Tuning an antibody Fv against prophage Lp2 protein 24

The surface this antibody covers on prophage Lp2 protein 24, a target from bacteria, is mostly helical, with hydrophobic side chains lying among lysines, arginines and asparagines. All structures and outcomes here are model predictions, untested by experiment.

Target sequence: MSKVVIKGELPSLNEYIKAERANRYAAANLKKRYTALCSVYARANHNSGVEFNWPCKLKFTWYTKNNRKDADNIAFAKKFVLDGFMKAGLLGNDNRKHITGFQDEFAVDKRNPRVEIDEITEDEDA

Starting design: VH: QITLKESGPTLVKPTQTLTLTCTFSGFSLSTEGMAVSWIRQPPGKALEWLASIYESNFKPNNPSLKSRLTVTKDTSKNQVVLTMTNMDPVDTATYYCARATLYDDGTQAFDVWGQGTLVTVSS VL: DIQMTQSPSSLSTSVGDRVTITCRASQGSGKDLAWYQQKPGKAPKLLIYAADHLESGVASRFSGSGSGTDFTFTISSLQPEDVATYFCQQEYNALFTFGQGTKLEIK

The predicted pose of the binder on its target:
């Protein structure tokens, strides 16, 4: 089972833009915090034996508290997830030689917002 | 008010397994990026980090102690348990549990400490 | 393997003096360094996190600076209650390493 689970709602694009408009340090700090957070979750799953077979396609399942945010605004946070994977040593580089594709799915889970990251297999493409 | 308290045996014999419990109040181990850690200090010597357990269940251990350390948590009881195998007189130390907080800039530090418990390893 | 070296190992000075303690890390971690105060028989107390951020409730005479591998801790005007051992601590990839400590005494 190749699954990483990152609890909570990661910053959306709009939240990142709001931070940039607030002051010159706010966006950089937000990026550092959420990269560190994603790294903690990536390392927890890596230490439990979760491995990805690079190169591969990745499926992101975004569980939000409600359905009001636009998909691309939510999926922006993929940047923090991938930076966290690299910081944790789970991913060497986020270039196209390692990651051959993305799939994004969206769901509502008011009580347990999170993002789940899975390796896509040939059977799931069907 | 946030508190942590270490409990367990104060005397163990060489080769025995030490089990210590950290019981905390005023917070729960449910905040993303937060951890409870074990740190020890031999009498008159420096602090040595042993292990952490994060809310995410990430459980880093001090590499110099290899596989002697196991850490578990029970979030419903606000407890973290350290198990350390094959105790030796050199492991005599005050053992602390502490909360590790992930700050807004991604740095981490131990912001709250227990009072510590002295564990003596002696025949 | 990460090594933290504090200087000096001990220091004896007068009330009102400026105190400077340095910490050098074998592995750079940006600003992921903290300073702790430990009084005899007590647990450590966090003073500074992120190299230069003062922890809430800590006196303003304490400060920190530095990044990468070289860090400095300063007490601007030593008070009698500052007699303690001071430790630096680095975090790198969720591994924590402490310096050996600096014992501070008043003449």
């Amino acid at each position: 089972m190749s699954k990483v689970v990152i609890k909570g709602e990661l910053p959306s694009l709009n939240e990142y833009i709001k931070a940039e408009r607030a002051n010159r340090y706010a966006a950089a700090n937000l990026k550092k915090r959420y990269t560190a957070l994603c790294s903690v979750y990536a390392r927890a799953n890596h230490n439990s034996g979760v491995e990805f077979n690079w190169p591969c396609k990745l499926k992101f399942t975004w569980y939000t508290k409600n359905n009001r945010k636009d998909a691309d605004n939510i999926a922006f946070a993929k940047k923090f997830v991938l930076d966290g994977f690299m910081k944790a040593g789970l991913l060497g580089n986020d270039n196209r030689k390692h990651i051959t594709g993305f799939q994004d799915e969206f769901a509502v889970d008011k009580r347990n917002p999170r993002v789940e990251i899975d390796e896509i297999t040939e059977d799931e493409d069907a | 008010q946030i508190t942590l308290k270490e409990s367990g045996p104060t005397l163990v014999k060489p080769t025995q397994t030490l089990t210590l419990t950290c019981t905390f109040s005023g917070f729960s181990l449910s905040t993303e990026g937060m951890a409870v850690s074990w740190i020890r200090q031999p009498p008159g010597k420096a602090l040595e980090w042993l292990a952490s357990i994060y809310e995410s269940n990430f459980k880093p251990n001090n590499p110099s102690l290899k596989s002697r350390l196991t850490v578990t948590k029970d979030t419903s009881k606000n407890q973290v348990v350290l198990t350390m195998t094959n105790m030796d007189p050199v492991d005599t130390a005050t053992y602390y549990c502490a909360r590790a907080t992930l700050y807004d800039d991604g740095t981490q530090a131990f912001d709250v400490w227990g009072q510590g418990t002295l564990v003596t390893v002696s025949s | 393997d990460i090594q933290m070296t504090q200087s000096p190992s001990s220091l004896s000075t007068s009330v009102g003096d400026r105190v400077t303690i340095t910490c050098r890390a074998s592995q750079g971690s940006g600003k992921d360094l903290a300073w702790y105060q430990q009084k005899p028989g007590k647990a450590p107390k966090l003073l500074i996190y992120a190299a230069d951020h003062l922890e809430s409730g800590v006196a303003s005479r304490f400060s920190g600076s530095g990044s990468g591998t070289d860090f400095t801790f300063t007490i601007s005007s030593l008070q009698p209650e500052d007699v303690a051992t001071y430790f630096c601590q680095q975090e790198y990839n969720a591994l924590f390493t402490f310096g050996q400590g600096t014992k501070l005494e008043i003449k």

Binder residues are marked HC (heavy chain) or LC (light chain) and numbered sequentially along each chain; unmarked residues belong to the target. At the start, HC Glu32 in CDR-H1 rests against Lys7, Leu37 and Tyr41. CDR-H2 lies along the helix from Val40 to Asn47, and its HC Glu55 forms a salt bridge with Lys7. CDR-H3 meets Asn29, Arg33 and Leu37. Each trial mutates the baseline, meaning the best design so far.

1. Q: Does the variant with HC Glu32 to Asn, HC Tyr54 to Leu and HC Asp104 to Leu bind the target more tightly than the baseline? A: No; predicted binding is far weaker. In the baseline, HC Glu32 lies against Lys7, Leu37 and Tyr41, HC Tyr54 covers Val40, and HC Asp104 grazes Asn29 and Arg33. The variant cannot be placed reliably on the target. Shrinking two contacting side chains may cost packing, but no single mutation can be blamed.

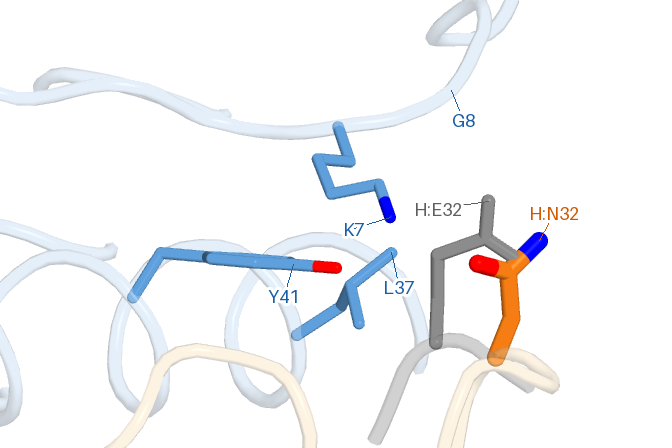
HC Glu32 to Asn is overlaid on the baseline pose, with the old side chain gray, the new one orange, and target Lys7, Gly8, Leu37 and Tyr41 blue. Dashes in these pictures mark polar contacts in a single prediction; the description keeps to bonds found in a majority of the models.

2. Q: Do HC Glu32 to Ile, HC Asp105 to Gln and LC Asn93 to Gly favour binding or disfavour it? A: They strongly disfavour it in the model. Besides HC Glu32, this set alters a contact with Asn29 (HC Asp105) and faint ones with Arg43 and Lys87 (LC Asn93). No dependable pose emerges. Removing two negative charges near a basic surface could contribute, though that is only an inference.

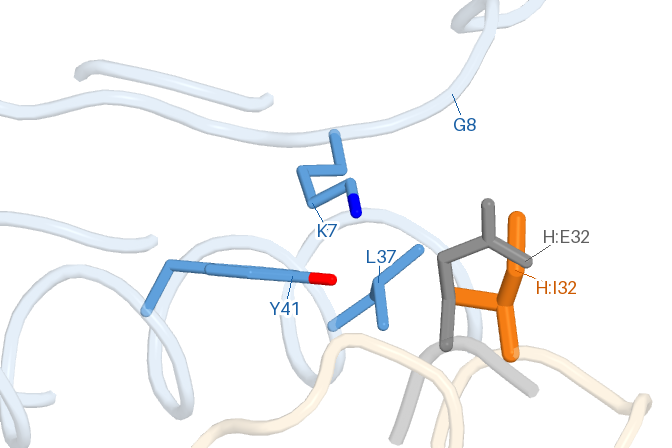
HC Glu32 to Ile is shown with target Lys7, Gly8, Leu37 and Tyr41.

3. Q: Should I prioritize HC Phe58 to Pro, HC Pro60 to Ile and LC Ala94 to Val when choosing which binders to make? A: Yes; predicted binding rises sharply, and this variant becomes the baseline. HC Phe58 lies over Arg43, Ala44 and Asn47, whereas the compact proline sits against Val40 and Tyr41. Two positions that lack steady contacts now join in: HC Ile60 meets Val40, Arg43 and Ala44, and LC Val94 meets Ser39, Val40 and Arg43. The binder shifts, so HC Glu32 trades Lys7 and Tyr41 for a salt bridge with Arg33 and a hydrogen bond to Tyr34, while HC Glu55 loses its bridge to Lys7. Surrounding Val40 with nonpolar side chains plausibly explains the gain, but the credit belongs to the set.

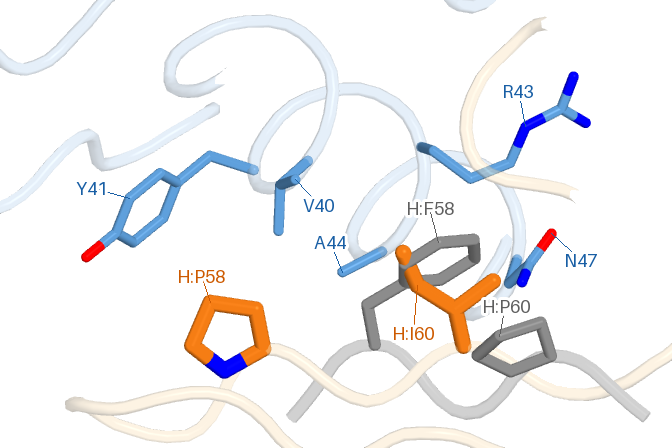
HC Phe58 to Pro and HC Pro60 to Ile are shown with target Val40, Tyr41, Arg43, Ala44 and Asn47.

4. Q: Does the variant with HC Ile60 to Ser, HC Asp104 to Thr and HC Asp105 to His bind more tightly than the baseline? A: No; computed binding is much weaker, with no trustworthy pose. A small polar serine is unlikely to replace the isoleucine's packing against Val40, Arg43 and Ala44. The two aspartates only brush the region around Asn29 and Arg33, but losing their charge may matter too.

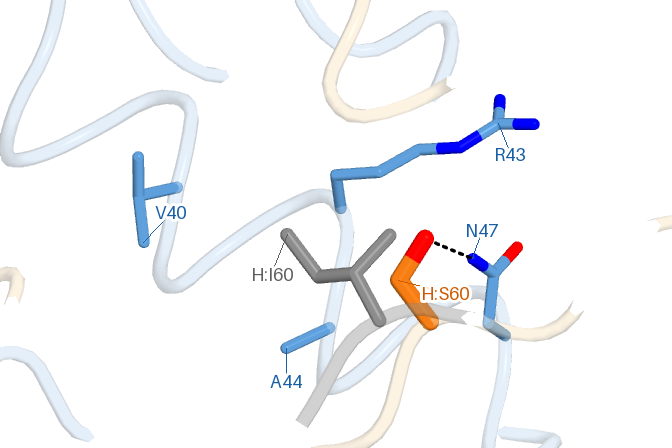
HC Ile60 to Ser is shown with target Val40, Arg43, Ala44 and Asn47.

5. Q: Does HC Ser56 to Thr favour binding or disfavour it? A: It is predicted to disfavour it heavily. The serine touches Lys7, and threonine, one methyl group larger, touches both Lys7 and Tyr41. Elsewhere, HC Lys66 gains a hydrogen bond to the Asn47 backbone and HC Asp104 a salt bridge with Arg33. These contacts do not explain the loss: a busier interface need not be a better one.

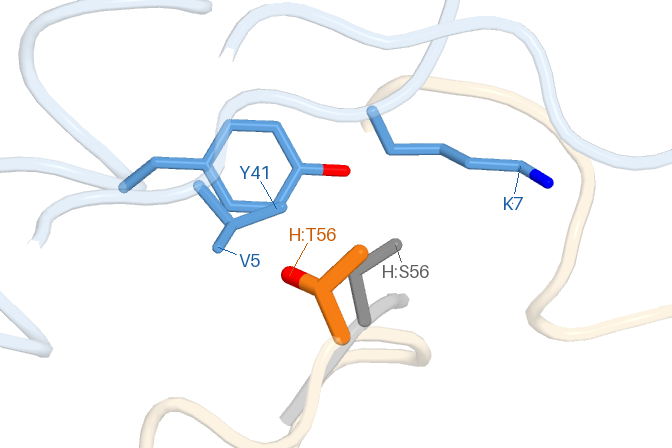
HC Ser56 to Thr is shown with target Val5, Lys7 and Tyr41, with the old binder overlaid on the new pose.

6. Q: Should I prioritize HC Ile60 to Leu, HC Asn61 to Ser and HC Leu102 to Phe? A: No, deprioritize them; expected binding falls steeply. HC Leu60 keeps Arg43 and Ala44 but lets go of Val40, while HC position 61 skims Asn47 either way. HC Phe102 retains the backbone hydrogen bond to Arg33, but its packing moves from Arg33 and Leu37 to Ala36, Leu37 and Val40. Both packing positions remain hydrophobic, so shape may matter as well as chemistry, although the mutations are not separated.

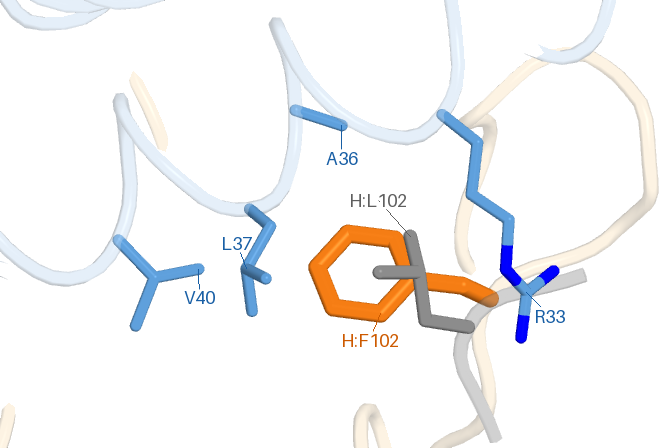
HC Leu102 to Phe is shown with target Arg33, Ala36, Leu37 and Val40.

7. Q: Does the HC Ile60 to Tyr variant bind more tightly than the baseline? A: No; modelled binding is far weaker. Isoleucine fits against Val40, Arg43 and Ala44, while the tyrosine variant finds no convincing placement. This single mutation shows that the position is sensitive, probably because a large ring with a polar tip does not fit so close to the helix.

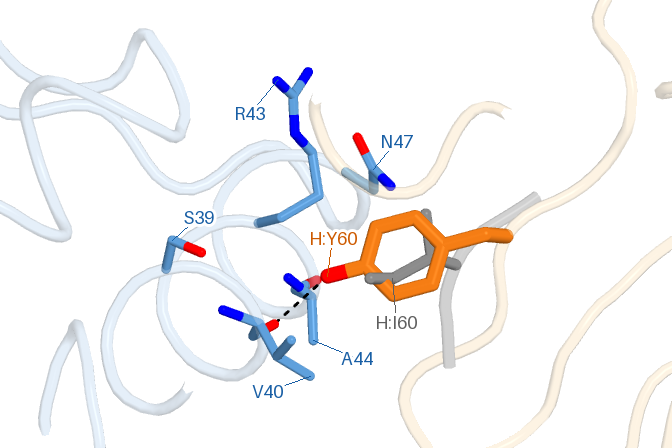
HC Ile60 to Tyr is shown with target Ser39, Val40, Arg43, Ala44 and Asn47.

8. Q: Does HC Gln108 to Phe favour binding or disfavour it? A: It favours it in the model, and the mutation joins the baseline. This CDR-H3 glutamine hardly reaches Val40, whereas phenylalanine settles against it, probably giving the valine a better nonpolar partner. Elsewhere, HC Leu102 picks up Ala36, LC Asn93 meets Ala88, and LC Asp32 forms a salt bridge with Lys87. The gain comes despite the loss of backbone hydrogen bonds from HC Leu102 and HC Tyr103 to Arg33.

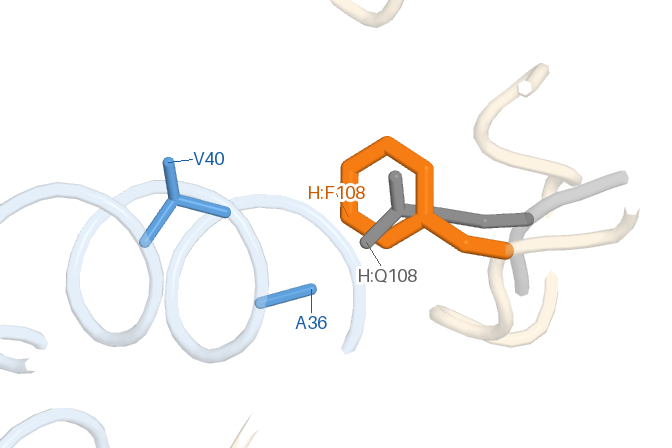
HC Gln108 to Phe is shown with target Ala36 and Val40.

9. Q: Should I prioritize LC Asn93 to Gln? A: There is no particular reason to; predicted binding is essentially unchanged, and the baseline stays. The asparagine, in CDR-L3, touches Ala88 and makes a backbone hydrogen bond to Arg43. The longer glutamine reaches Ala88 and Gly89 without that bond. Meanwhile, LC Glu91 gains a salt bridge with Lys87 and HC Leu102 recovers its bond to Arg33, so gains and losses may cancel.

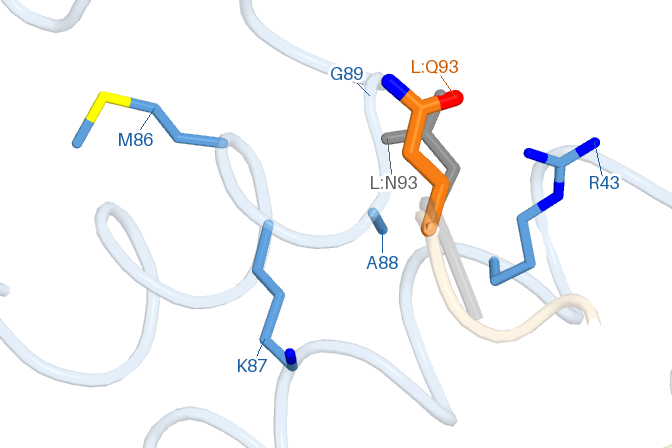
LC Asn93 to Gln is shown with target Arg43, Lys87, Ala88 and Gly89.

10. Q: Does the HC Pro58 to Trp variant bind more tightly than the baseline? A: No; binding is predicted to be much weaker. Proline sits against Val40 and Tyr41, while tryptophan spreads over Val40, Arg43, Ala44 and Asn47, hydrogen bonding to the last. The binder moves: HC Glu55 regains Lys7, but HC Ile60 leaves Val40 and HC Glu32 loses its bonds to Arg33. The bulky ring seems to make its own contacts at the expense of the wider fit.

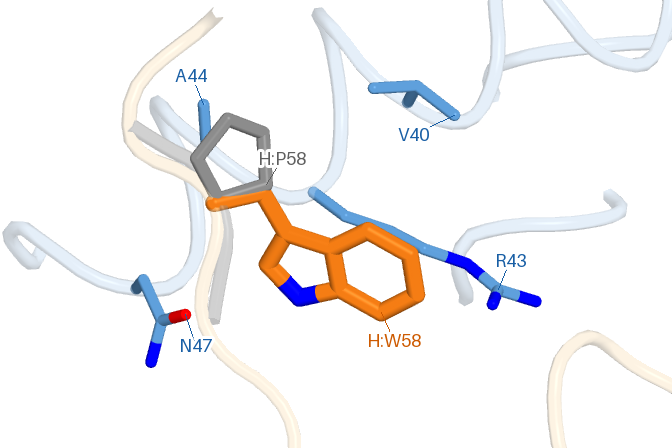
HC Pro58 to Trp is shown with target Val40, Arg43, Ala44 and Asn47, with the old binder overlaid on the new pose.

11. Q: Do HC Pro58 to Phe, HC Lys59 to Trp and LC Asp32 to Tyr favour binding or disfavour it? A: They greatly disfavour it, by prediction, and the pose is uncertain. An aromatic ring again replaces the proline beside Val40 and Tyr41, another replaces a lysine that just reaches Ala44, and LC Tyr32 cannot form the salt bridge with Lys87. Crowding and lost charge pairing are both plausible causes.

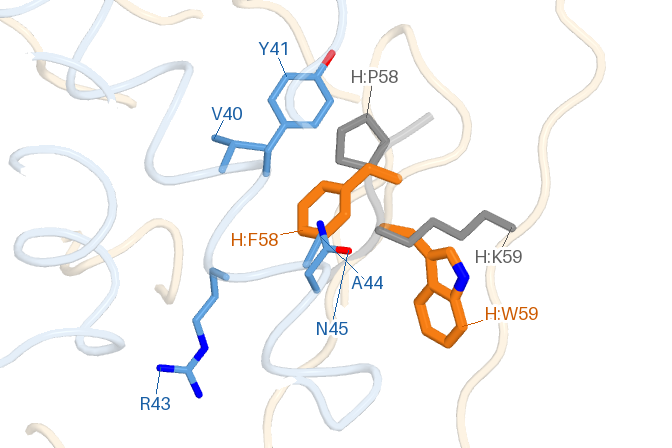
HC Pro58 to Phe and HC Lys59 to Trp are overlaid on the baseline pose beside target Val40, Tyr41, Arg43 and Ala44.

12. Q: Should I prioritize HC Glu32 to Arg, HC Asp104 to Ser and LC Asn93 to Ile? A: Not especially; computed binding is about the same, so the baseline stands. HC Glu32 engages Arg33, Tyr34 and Leu37, whereas the arginine lies on Gly8 and hydrogen bonds to the backbone of Lys7 and Glu9. HC position 104 stays marginal, and LC Ile93 leans on Arg43 and Ala88. New partners may offset the charge reversal, and the salt bridge to Arg33 appears dispensable in this combination.

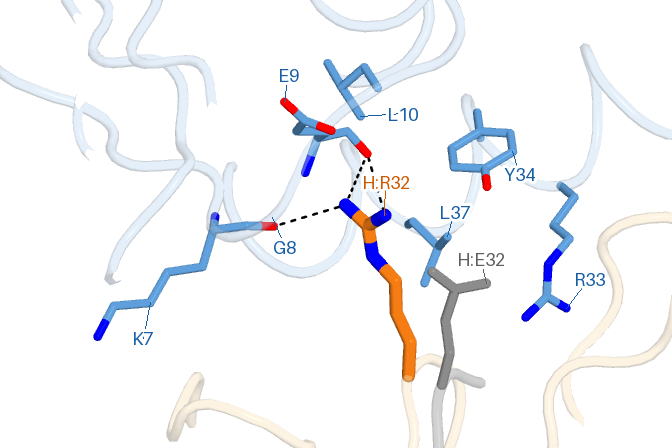
HC Glu32 to Arg is shown with target Lys7, Gly8, Glu9, Arg33, Tyr34 and Leu37.

13. Q: Does the variant with HC Pro58 to Phe, HC Leu102 to Met and LC Asn93 to Leu bind more tightly than the baseline? A: No; expected binding is far weaker. The mutations alter, respectively, contacts with Val40 and Tyr41, with Arg33, Ala36 and Leu37, and with Arg43 and Ala88. No reliable pose shows what replaces them. Suspicion falls on HC Phe58, since tryptophan alone is costly there, but the other two are not cleared.

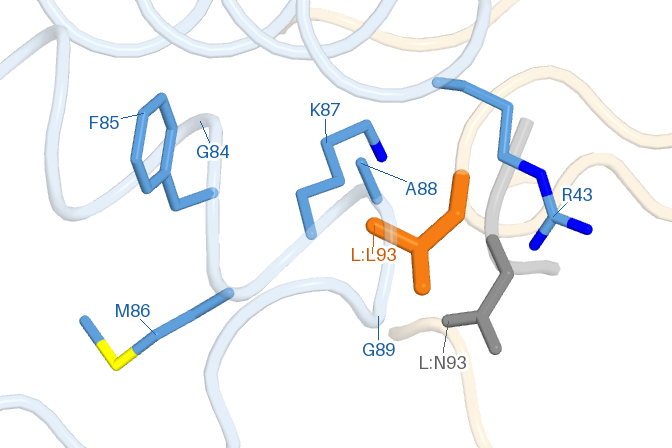
LC Asn93 to Leu is overlaid on the baseline pose beside target Arg43, Lys87, Ala88 and Gly89.

14. Q: Do HC Asn61 to Pro, HC Leu102 to Lys and LC Leu95 to Asn favour binding or disfavour it? A: They severely disfavour it in the model, which finds no settled pose. Proline may disturb the backbone hydrogen bond between HC Asn61 and Asn47. Lysine brings positive charge to a position beside Arg33, Ala36 and Leu37, and asparagine replaces a leucine resting on Arg43. Any of these could contribute.

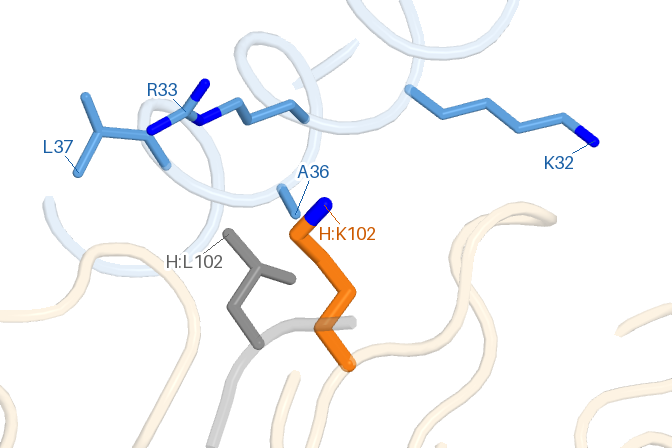
HC Leu102 to Lys is shown with target Lys32, Arg33, Ala36 and Leu37.

The best design in the series is the trial 8 variant, carrying HC Phe58 to Pro, HC Pro60 to Ile, HC Gln108 to Phe and LC Ala94 to Val. Its interface is confidently modelled, and its predicted binding is far better than that of the start.

Final design: VH: QITLKESGPTLVKPTQTLTLTCTFSGFSLSTEGMAVSWIRQPPGKALEWLASIYESNPKINNPSLKSRLTVTKDTSKNQVVLTMTNMDPVDTATYYCARATLYDDGTFAFDVWGQGTLVTVSS VL: DIQMTQSPSSLSTSVGDRVTITCRASQGSGKDLAWYQQKPGKAPKLLIYAADHLESGVASRFSGSGSGTDFTFTISSLQPEDVATYFCQQEYNVLFTFGQGTKLEIK

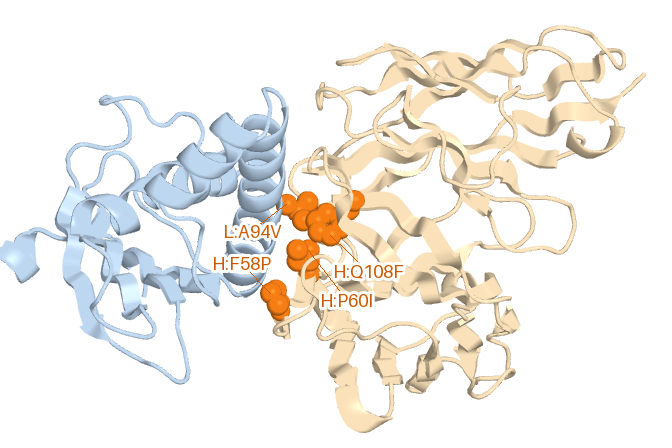
The whole final complex is shown with the target pale blue, the binder pale orange, and side chains that differ from the start as orange spheres.

What does this target want from a binder? The predictions favour a close nonpolar fit around Val40: compact proline at HC 58, branched isoleucine at HC 60, valine at LC 94 and phenylalanine at HC 108, alongside HC Tyr54. Only the phenylalanine's gain is isolated by a single mutation. Around this core, HC Leu102 covers Arg33, Ala36 and Leu37, LC Leu95 rests on Arg43, the HC Asn61 backbone bonds to Asn47, and acidic LC Asp32 pairs with Lys87, though none of these is varied alone.

HC 32 and LC 93 tolerate some alternatives that find other contacts, without a predicted gain. The predictions argue against bulky aromatics at HC 58 or HC 60, against threonine in place of HC Ser56 and, less certainly, against polar or charged replacements for the hydrophobic side chains that cover the helix.